Interviewer: The target is a four-helix bundle copper-binding protein from Bacillaceae: MEHVKGNAMELCFEAARFCEKTYAESLDTQNTKLIRYLRDCADLCYTCGKFCARDSEFMGALAKACADVCIKCADLCESVGTDIAKQCAEACRRCAEACRQAS

The starting binder is a nanobody: EVQLVESGGGLVQPGGSLTLSCAASGSTVSLLDVAWYRQAPGKKRELVAGITFIGSTDYMDSVKGRFTISRDNAKNSVYLQMNSLRAEDTAVYYCAARRYKGYKAIDYWGQGTLVTVSS

Here is the predicted structure of the unmutated complex.
Amino acid sequence: MEHVKGNAMELCFEAARFCEKTYAESLDTQNTKLIRYLRDCADLCYTCGKFCARDSEFMGALAKACADVCIKCADLCESVGTDIAKQCAEACRRCAEACRQAS
Amino acid sequence: EVQLVESGGGLVQPGGSLTLSCAASGSTVSLLDVAWYRQAPGKKRELVAGITFIGSTDYMDSVKGRFTISRDNAKNSVYLQMNSLRAEDTAVYYCAARRYKGYKAIDYWGQGTLVTVSS
């Protein structure tokens, strides 16, 4: 593999997209902890993607927070068991790894 | 544990076609990034084509337009369609997959399948 570390910007935007999809799937559930984490994770991942795109000097500080939130979000998504949530967990972990490298 | 089994290698004439298959077990392919590598004798291993878990594809320059990577979730398999084969494509082809645990990427490799392009 072009070893799959990939473009950090793209990984962040993909994680944000899957957080939105999982959020929409979860709205009618009682899983309020997941719902709140999905909002925060999506917001951080969108912002990280933007900072990556413009080479912001503040990317390192934001990336540290984004990585931590993405791992927690991925763990919560794994417990849901739906196809979308499983993909969200995978996307969030790839984003977290890329962000840790950037921090 | 993810396991990968390649098949479809063999002897083919220049200009011919061959389809390689990579059957996965231990995970659905919809959660894996999968790629084909190749290694010719005396050469270093090189990335040929890859498909991410969301379906995005990429190719090395020398195979663009000739090779196509695809995924079939129902068969839990990834394929490499190789057309217009040349002698330079002769190599052992390896399927590799990646997923993540925490921050760590975990890679899995198949045993390889030999492709020989010769008249």
């Amino acid at each position: 593999m072009e070893h799959v570390k990939g473009n950090a910007m793209e990984l962040c935007f993909e994680a944000a997209r899957f957080c939105e999809k999982t959020y929409a799937e979860s709205l009618d559930t009682q899983n309020t902890k997941l719902i709140r984490y999905l909002r925060d994770c999506a917001d951080l991942c969108y912002t990280c993607g933007k900072f990556c795109a413009r080479d912001s000097e503040f990317m390192g500080a934001l990336a540290k927070a984004c990585a931590d939130v993405c791992i927690k979000c991925a763990d919560l998504c794994e417990s849901v068991g739906t196809d979308i949530a499983k993909q969200c967990a995978e996307a969030c972990r790839r984003c977290a790894e890329a962000c840790r490298q950037a921090s | 544990e993810v396991q990968l089994v390649e098949s479809g290698g063999g002897l083919v004439q220049p200009g011919g076609s061959l389809t390689l298959s990579c059957a996965a077990s231990g995970s659905t392919v919809s959660l894996l990034d999968v790629a084909w590598y190749r290694q010719a004798p005396g050469k270093k291993r090189e990335l040929v084509a890859g498909i991410t878990f969301i379906g995005s594809t990429d190719y090395m320059d020398s195979v663009k337009g000739r090779f196509t990577i695809s995924r079939d979730n129902a068969k839990n398999s990834v394929y490499l369609q190789m057309n217009s084969l040349r002698a330079e494509d002769t190599a052992v082809y390896y399927c590799a997959a990646r997923r993540y645990k925490g921050y760590k990427a975990i890679d899995y490799w198949g045993q390889g399948t030999l492709v020989t392009v010769s008249s």

Where does it sit?

Designer: Across the target's helices and N-terminus. Numbering each chain sequentially, without an antibody scheme, binder D33 forms a salt bridge with target R94, binder R99 another with target E90, and binder F53 lies against both target residues. Every structure and outcome here is computed, with no experimental check.

Interviewer: The first mutant combines G102Q and Y103F. Binder G102 grazes target I71 and R93, while Y103 rests on target I71 and R100. Would these swaps strengthen the grip?

Designer: No, the predicted grip weakens sharply, with no reliable placement. Either the added side chain or the lost hydroxyl could be responsible.

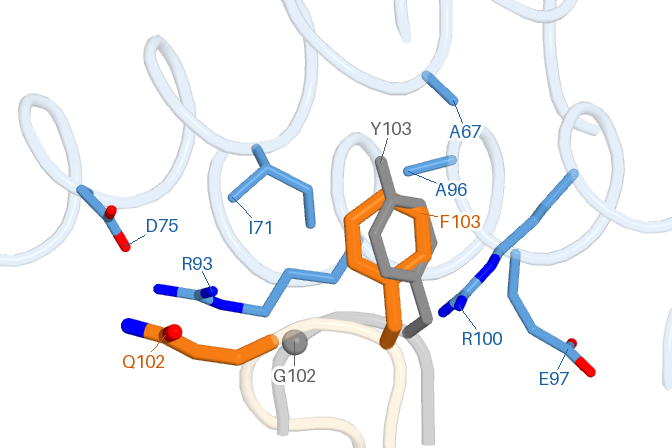
Y103F and G102Q near target I71, R93 and R100, with old side chains gray, new ones orange and target residues blue. Each close-up shows one of several predicted models, with close polar atoms joined by dashes; the text goes by what most predictions agree on, which may be fewer bonds.

Interviewer: Binder L32 brushes target R94, the salt-bridge partner of D33. What would you anticipate from L32F with D33S?

Designer: A steep predicted decline, without a dependable pose. Losing the charge pair is a plausible cause, though neither swap is isolated.

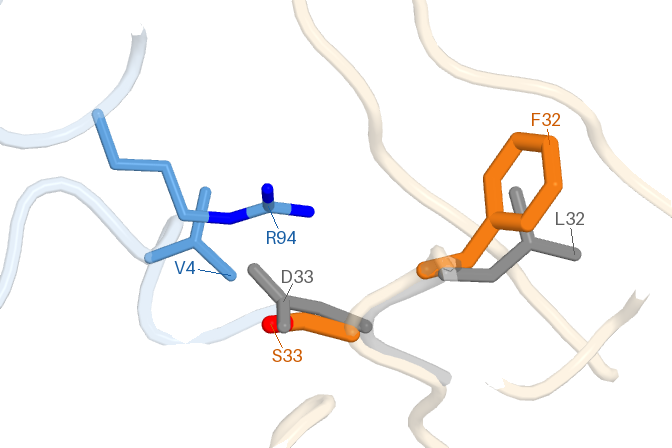
D33S and L32F, overlaid on the earlier pose, near target V4 and R94.

Interviewer: Say whether G102E alone, at the glycine beside target I71 and R93, raises binding.

Designer: It doesn't; predicted binding falls heavily, and the pose is uncertain. Despite the arginine nearby, the loop may need glycine's small size or flexibility more than a negative charge.

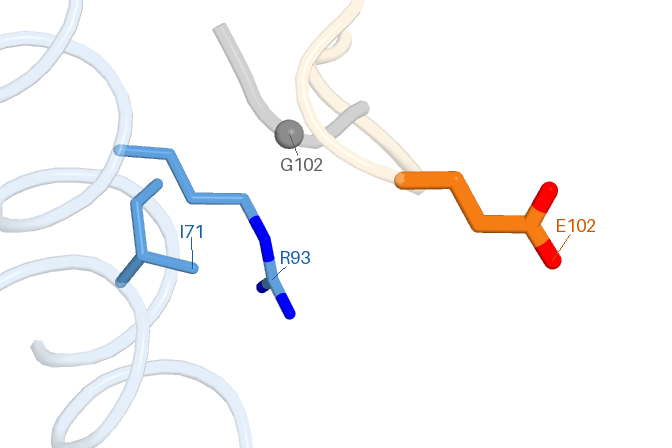
G102E beside target I71 and R93.

Interviewer: Binder R98 lies against target M1, H3 and V4, with a backbone hydrogen bond to target R94. Does R98W improve binding?

Designer: Yes, in the prediction, and it becomes the running best. Tryptophan keeps the H3 contact and the backbone bond. Binder L47 now meets target V4, and binder Y100 gains a backbone hydrogen bond to target E90, so the benefit may come from the interface resettling.

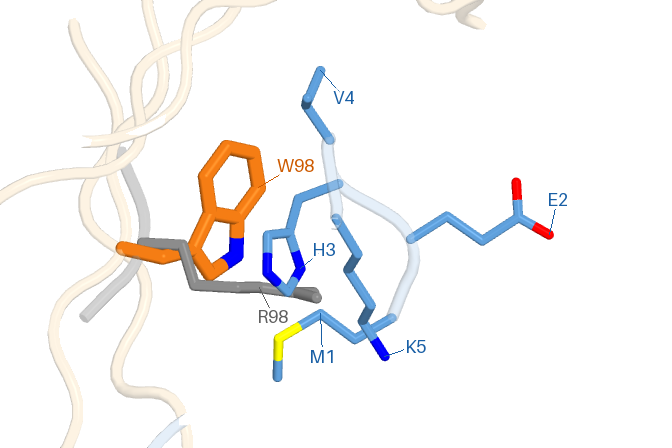
R98W beside target M1 through K5.

Interviewer: Binder T52 skims target V4, while V29 and D58 make no lasting contact. Is the binder improved by V29I, T52A and D58I?

Designer: It appears not; modelled binding is far worse, with no trustworthy pose. Those sparse contacts don't explain it.

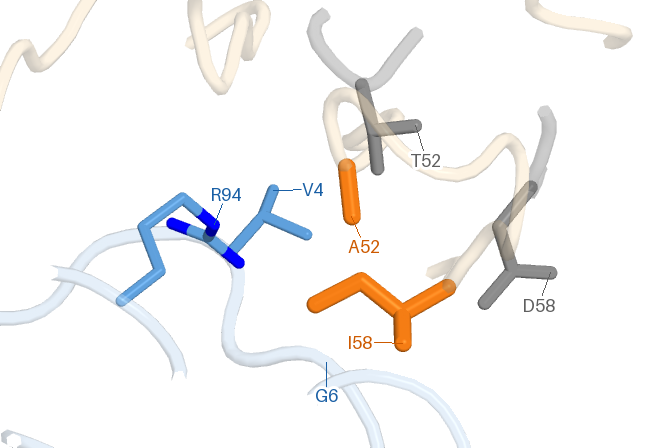
T52A and D58I near target V4, G6 and R94.

Interviewer: How would you characterise the impact of T52A alone, trimming that threonine beside target V4?

Designer: The predicted bound state is strongly destabilised and poorly defined. This swap could account for the previous loss; perhaps threonine supports its loop in this W98 background.

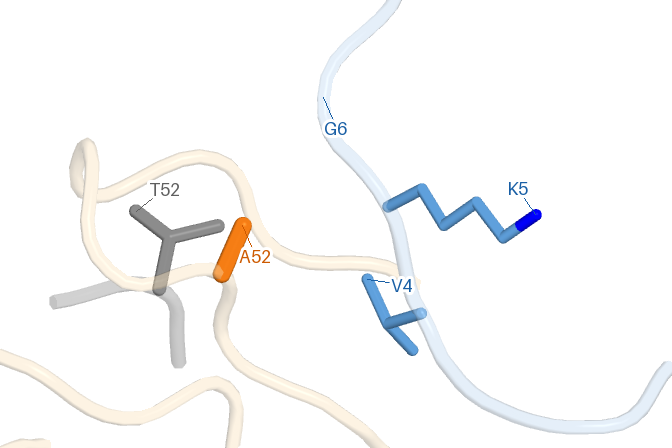
T52A beside target V4, K5 and G6.

Interviewer: Binder Y100 lies across target R93, R94 and E97, besides its backbone bond to E90. Would Y100W strengthen the grip?

Designer: No, the modelled grip is much weaker, and no clear pose emerges. The larger ring may not fit among those long, charged side chains.

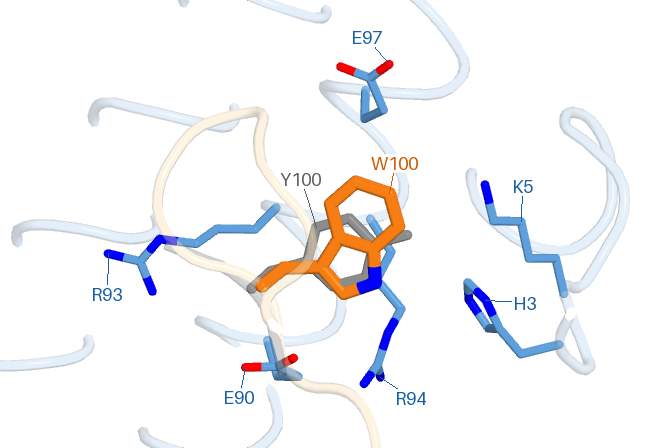
Y100W near target E90, R93, R94 and E97.

Interviewer: Binder L32 and T52 lightly touch target R94 and V4 respectively, and W98 contacts target H3 and R94. What would you anticipate from L32Y, T52A and W98R?

Designer: A predicted improvement, giving a new running best. Y32 still only brushes R94, but A52 nestles against target V4 and K5, and the restored R98 hydrogen-bonds to target M1's backbone. Binder I54 gains target L11, and Y103 gains target E97 while losing a hydrogen bond to target D68. The L47 contact and Y100 bond that came with W98 disappear. Since T52A hurts alone, its effect seems to depend on position 32, 98 or both.

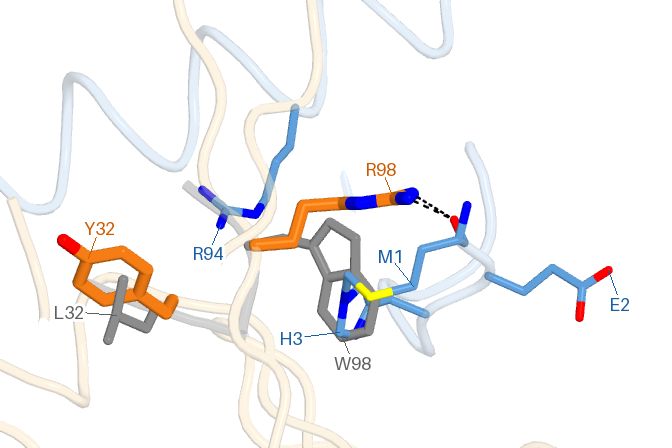
W98R and L32Y near target M1, H3 and R94.

Interviewer: Binder L31 rests on target K86, Q87 and E90, with a backbone bond to R94, and binder D58 now touches target V4. Say whether L31Y with D58I raises binding.

Designer: It does in the prediction, and both swaps join the running best. Y31 keeps leucine's contacts and adds a hydrogen bond to target D83, while I58 covers target H3 and V4. Binder L47 regains V4, binder A35 meets target M1, and binder Y37 bonds to M1's backbone as R98 lets go of it. Tyrosine's reach and isoleucine's nonpolar surface may both help.

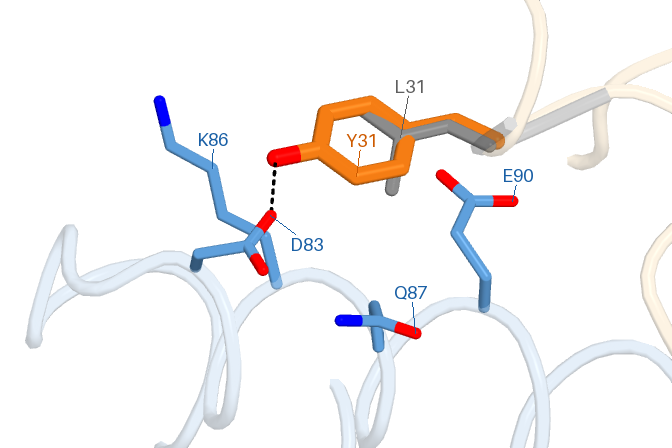
L31Y near target D83, K86, Q87 and E90.

Interviewer: Binder Y31 bonds to target D83, and Y103 now bonds to target D68 while touching A67, I71, A96 and R100 there. Does Y31K with Y103F improve binding?

Designer: No, predicted binding is far worse, with no reliable pose. Both hydrogen-bonding hydroxyls go, and either could matter.

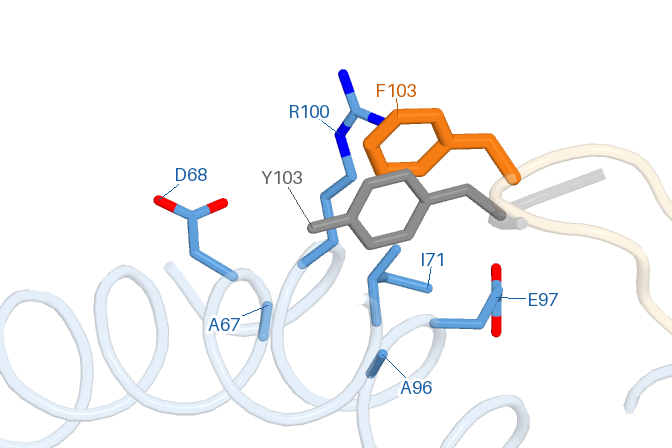
Y103F, overlaid on the earlier pose, near target D68, I71 and R100.

Interviewer: Binder A35 touches target M1, D107 grazes it, and G102 skims target I71 and R93. Is the binder improved by A35L, G102W and D107L?

Designer: It appears not; computed binding drops steeply, leaving the placement unresolved. Crowding at 102 would fit the earlier glycine swaps, but the other changes may contribute.

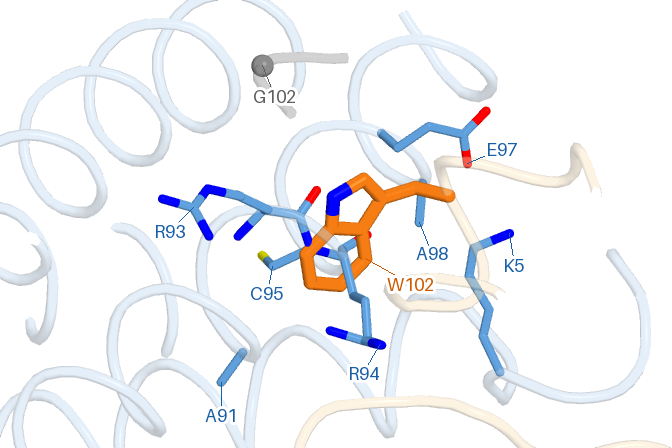
G102W, overlaid on the earlier pose, near target R93, R94 and E97.

Interviewer: Binder R99 pairs with target E90 but sits near the like charge of target R93. How would you characterise the impact of R99W?

Designer: The modelled bound state is greatly destabilised, with no convincing pose. The salt bridge probably outweighs the repulsion, or tryptophan is too bulky.

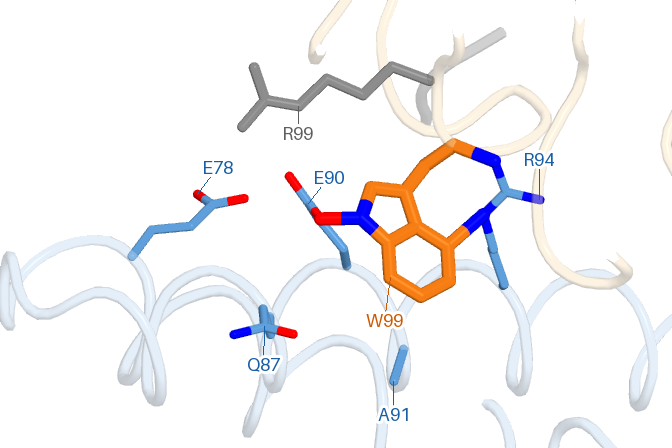
R99W near target Q87, E90 and R94.

Interviewer: Binder A96 grazes target M1, Y100 lies on target K5, R93, R94 and E97, and G102 borders target I71 and R93. Would A96L, Y100N and G102V strengthen the grip?

Designer: No, the predicted grip is far weaker and the pose uncertain. Lost aromatic packing and added bulk at two small residues are both possible causes.

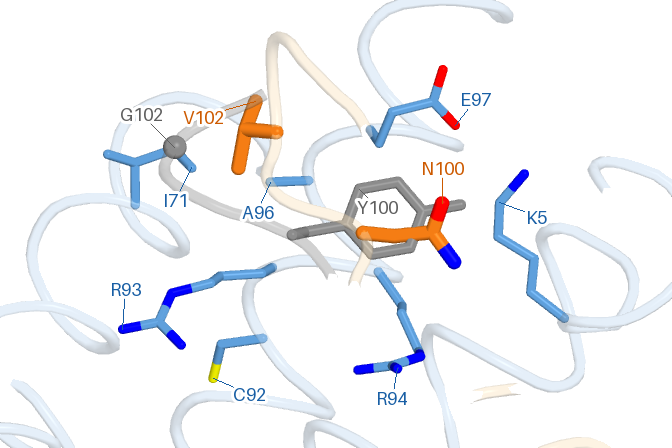
Y100N and G102V, overlaid on the earlier pose, near target I71, R93 and E97.

Interviewer: Binder D33 touches target K5 and pairs with R94, while binder R99 pairs with target E90. What would you anticipate from D33Y with R99K?

Designer: A large computed decline, without a settled pose. Tyrosine cannot replace aspartate's charge, and lysine, though positive, may lack arginine's reach.

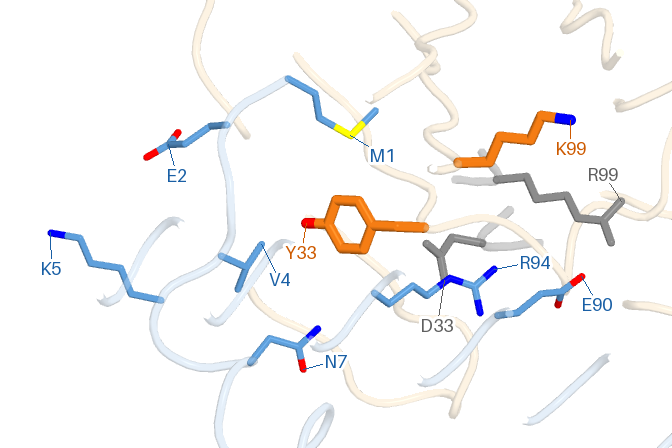
D33Y and R99K near target K5, E90 and R94.

Interviewer: Binder I58 covers target H3 and V4, and D107 brushes target M1. Say whether I58V with D107P raises binding.

Designer: It doesn't; expected binding is much lower, with no clear placement. Proline may distort the CDR3 loop, and valine offers less surface, but their effects can't be separated.

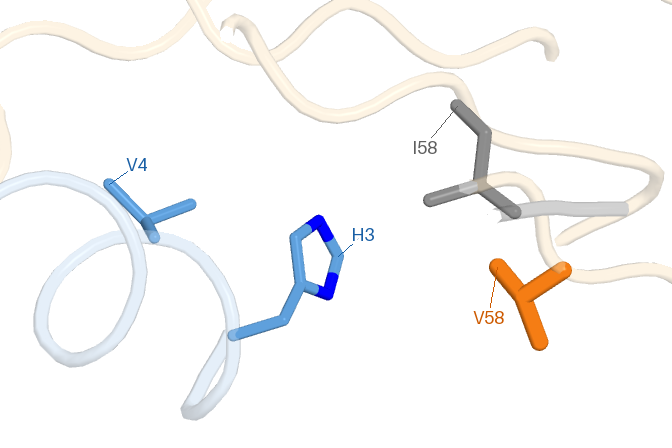
I58V beside target H3 and V4.

Interviewer: Binder Y31 bonds to target D83, A52 meets target K5, and I54 rests on target L11 and E14. Do Y31R, A52T and I54A improve binding?

Designer: No, modelled binding is far worse, and no pose is dependable. Losing the ring at 31 and shortening 54 may strip away packing, while threonine could crowd K5.

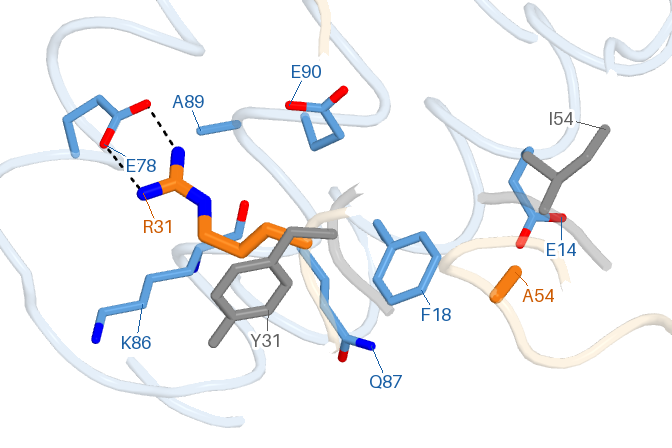
Y31R and I54A near target E14, F18, K86 and E90.

Interviewer: Binder F53 sits among target F18, Q87, E90, A91 and R94, and Y103 spans the target patch around D68 and I71. Is the binder improved by F53Y with Y103D?

Designer: It appears not; predicted binding worsens greatly. Y53 loses F18 and Q87, and D103 only grazes target I71 and R100. New contacts, including a salt bridge from binder R98 to target E2, don't compensate. The hydroxyl may suit the F18 patch poorly, and aspartate may be repelled by D68.

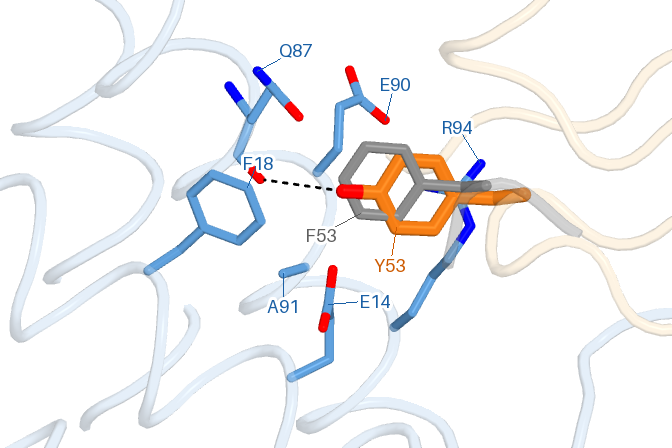
F53Y near target F18, Q87, E90, A91 and R94.

Interviewer: Binder Y31 engages target D83, K86, Q87 and E90, and binder A96 skims target M1. How would you characterise the impact of Y31E with A96S?

Designer: The computed bound state is severely destabilised, with no credible pose. Glutamate between D83 and E90 plausibly meets repulsion, though serine may contribute.

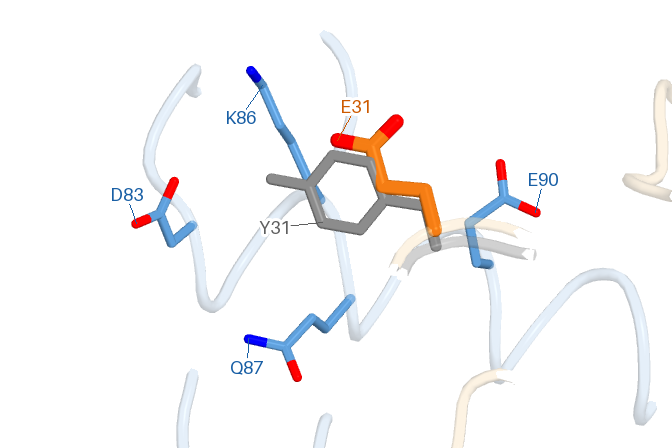
Y31E near target D83, K86, Q87 and E90.

Interviewer: Which design is best overall?

Designer: The mutant carrying L31Y, L32Y, T52A and D58I, predicted to bind far better than the start, with a confidently modelled interface: EVQLVESGGGLVQPGGSLTLSCAASGSTVSYYDVAWYRQAPGKKRELVAGIAFIGSTIYMDSVKGRFTISRDNAKNSVYLQMNSLRAEDTAVYYCAARRYKGYKAIDYWGQGTLVTVSS

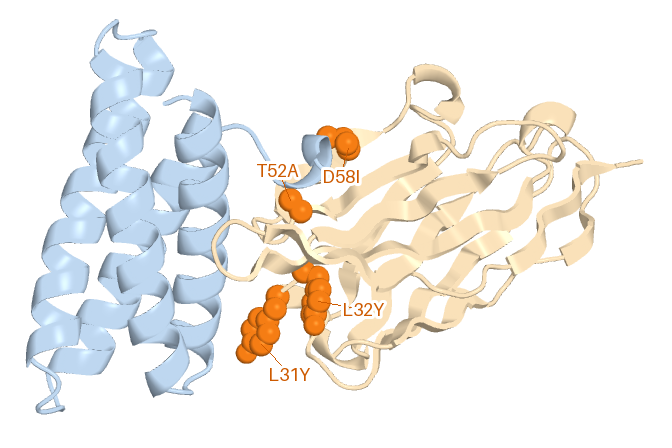
The whole final complex, target pale blue and binder pale orange, with side chains that differ from the start as orange spheres.

Interviewer: What does this target want from a binder?

Designer: The predictions favor complementary charges, binder D33 against target R94 and binder R99 against target E90, surrounded by aromatic rings. On the binder, that means phenylalanine at 53, tyrosine at 100, and tyrosines at 31 and 103 that reach target aspartates. They also favor nonpolar binder residues A35, L47, A52 and I58 along the target's N-terminus, supported by Y37 and R98, although A52 succeeds only alongside Y32 and R98.

They disfavor replacing G102 and putting tryptophan at 99 or 100. On the less direct evidence of combined swaps, they also argue against removing D33's charge or placing charges at 31 and 103.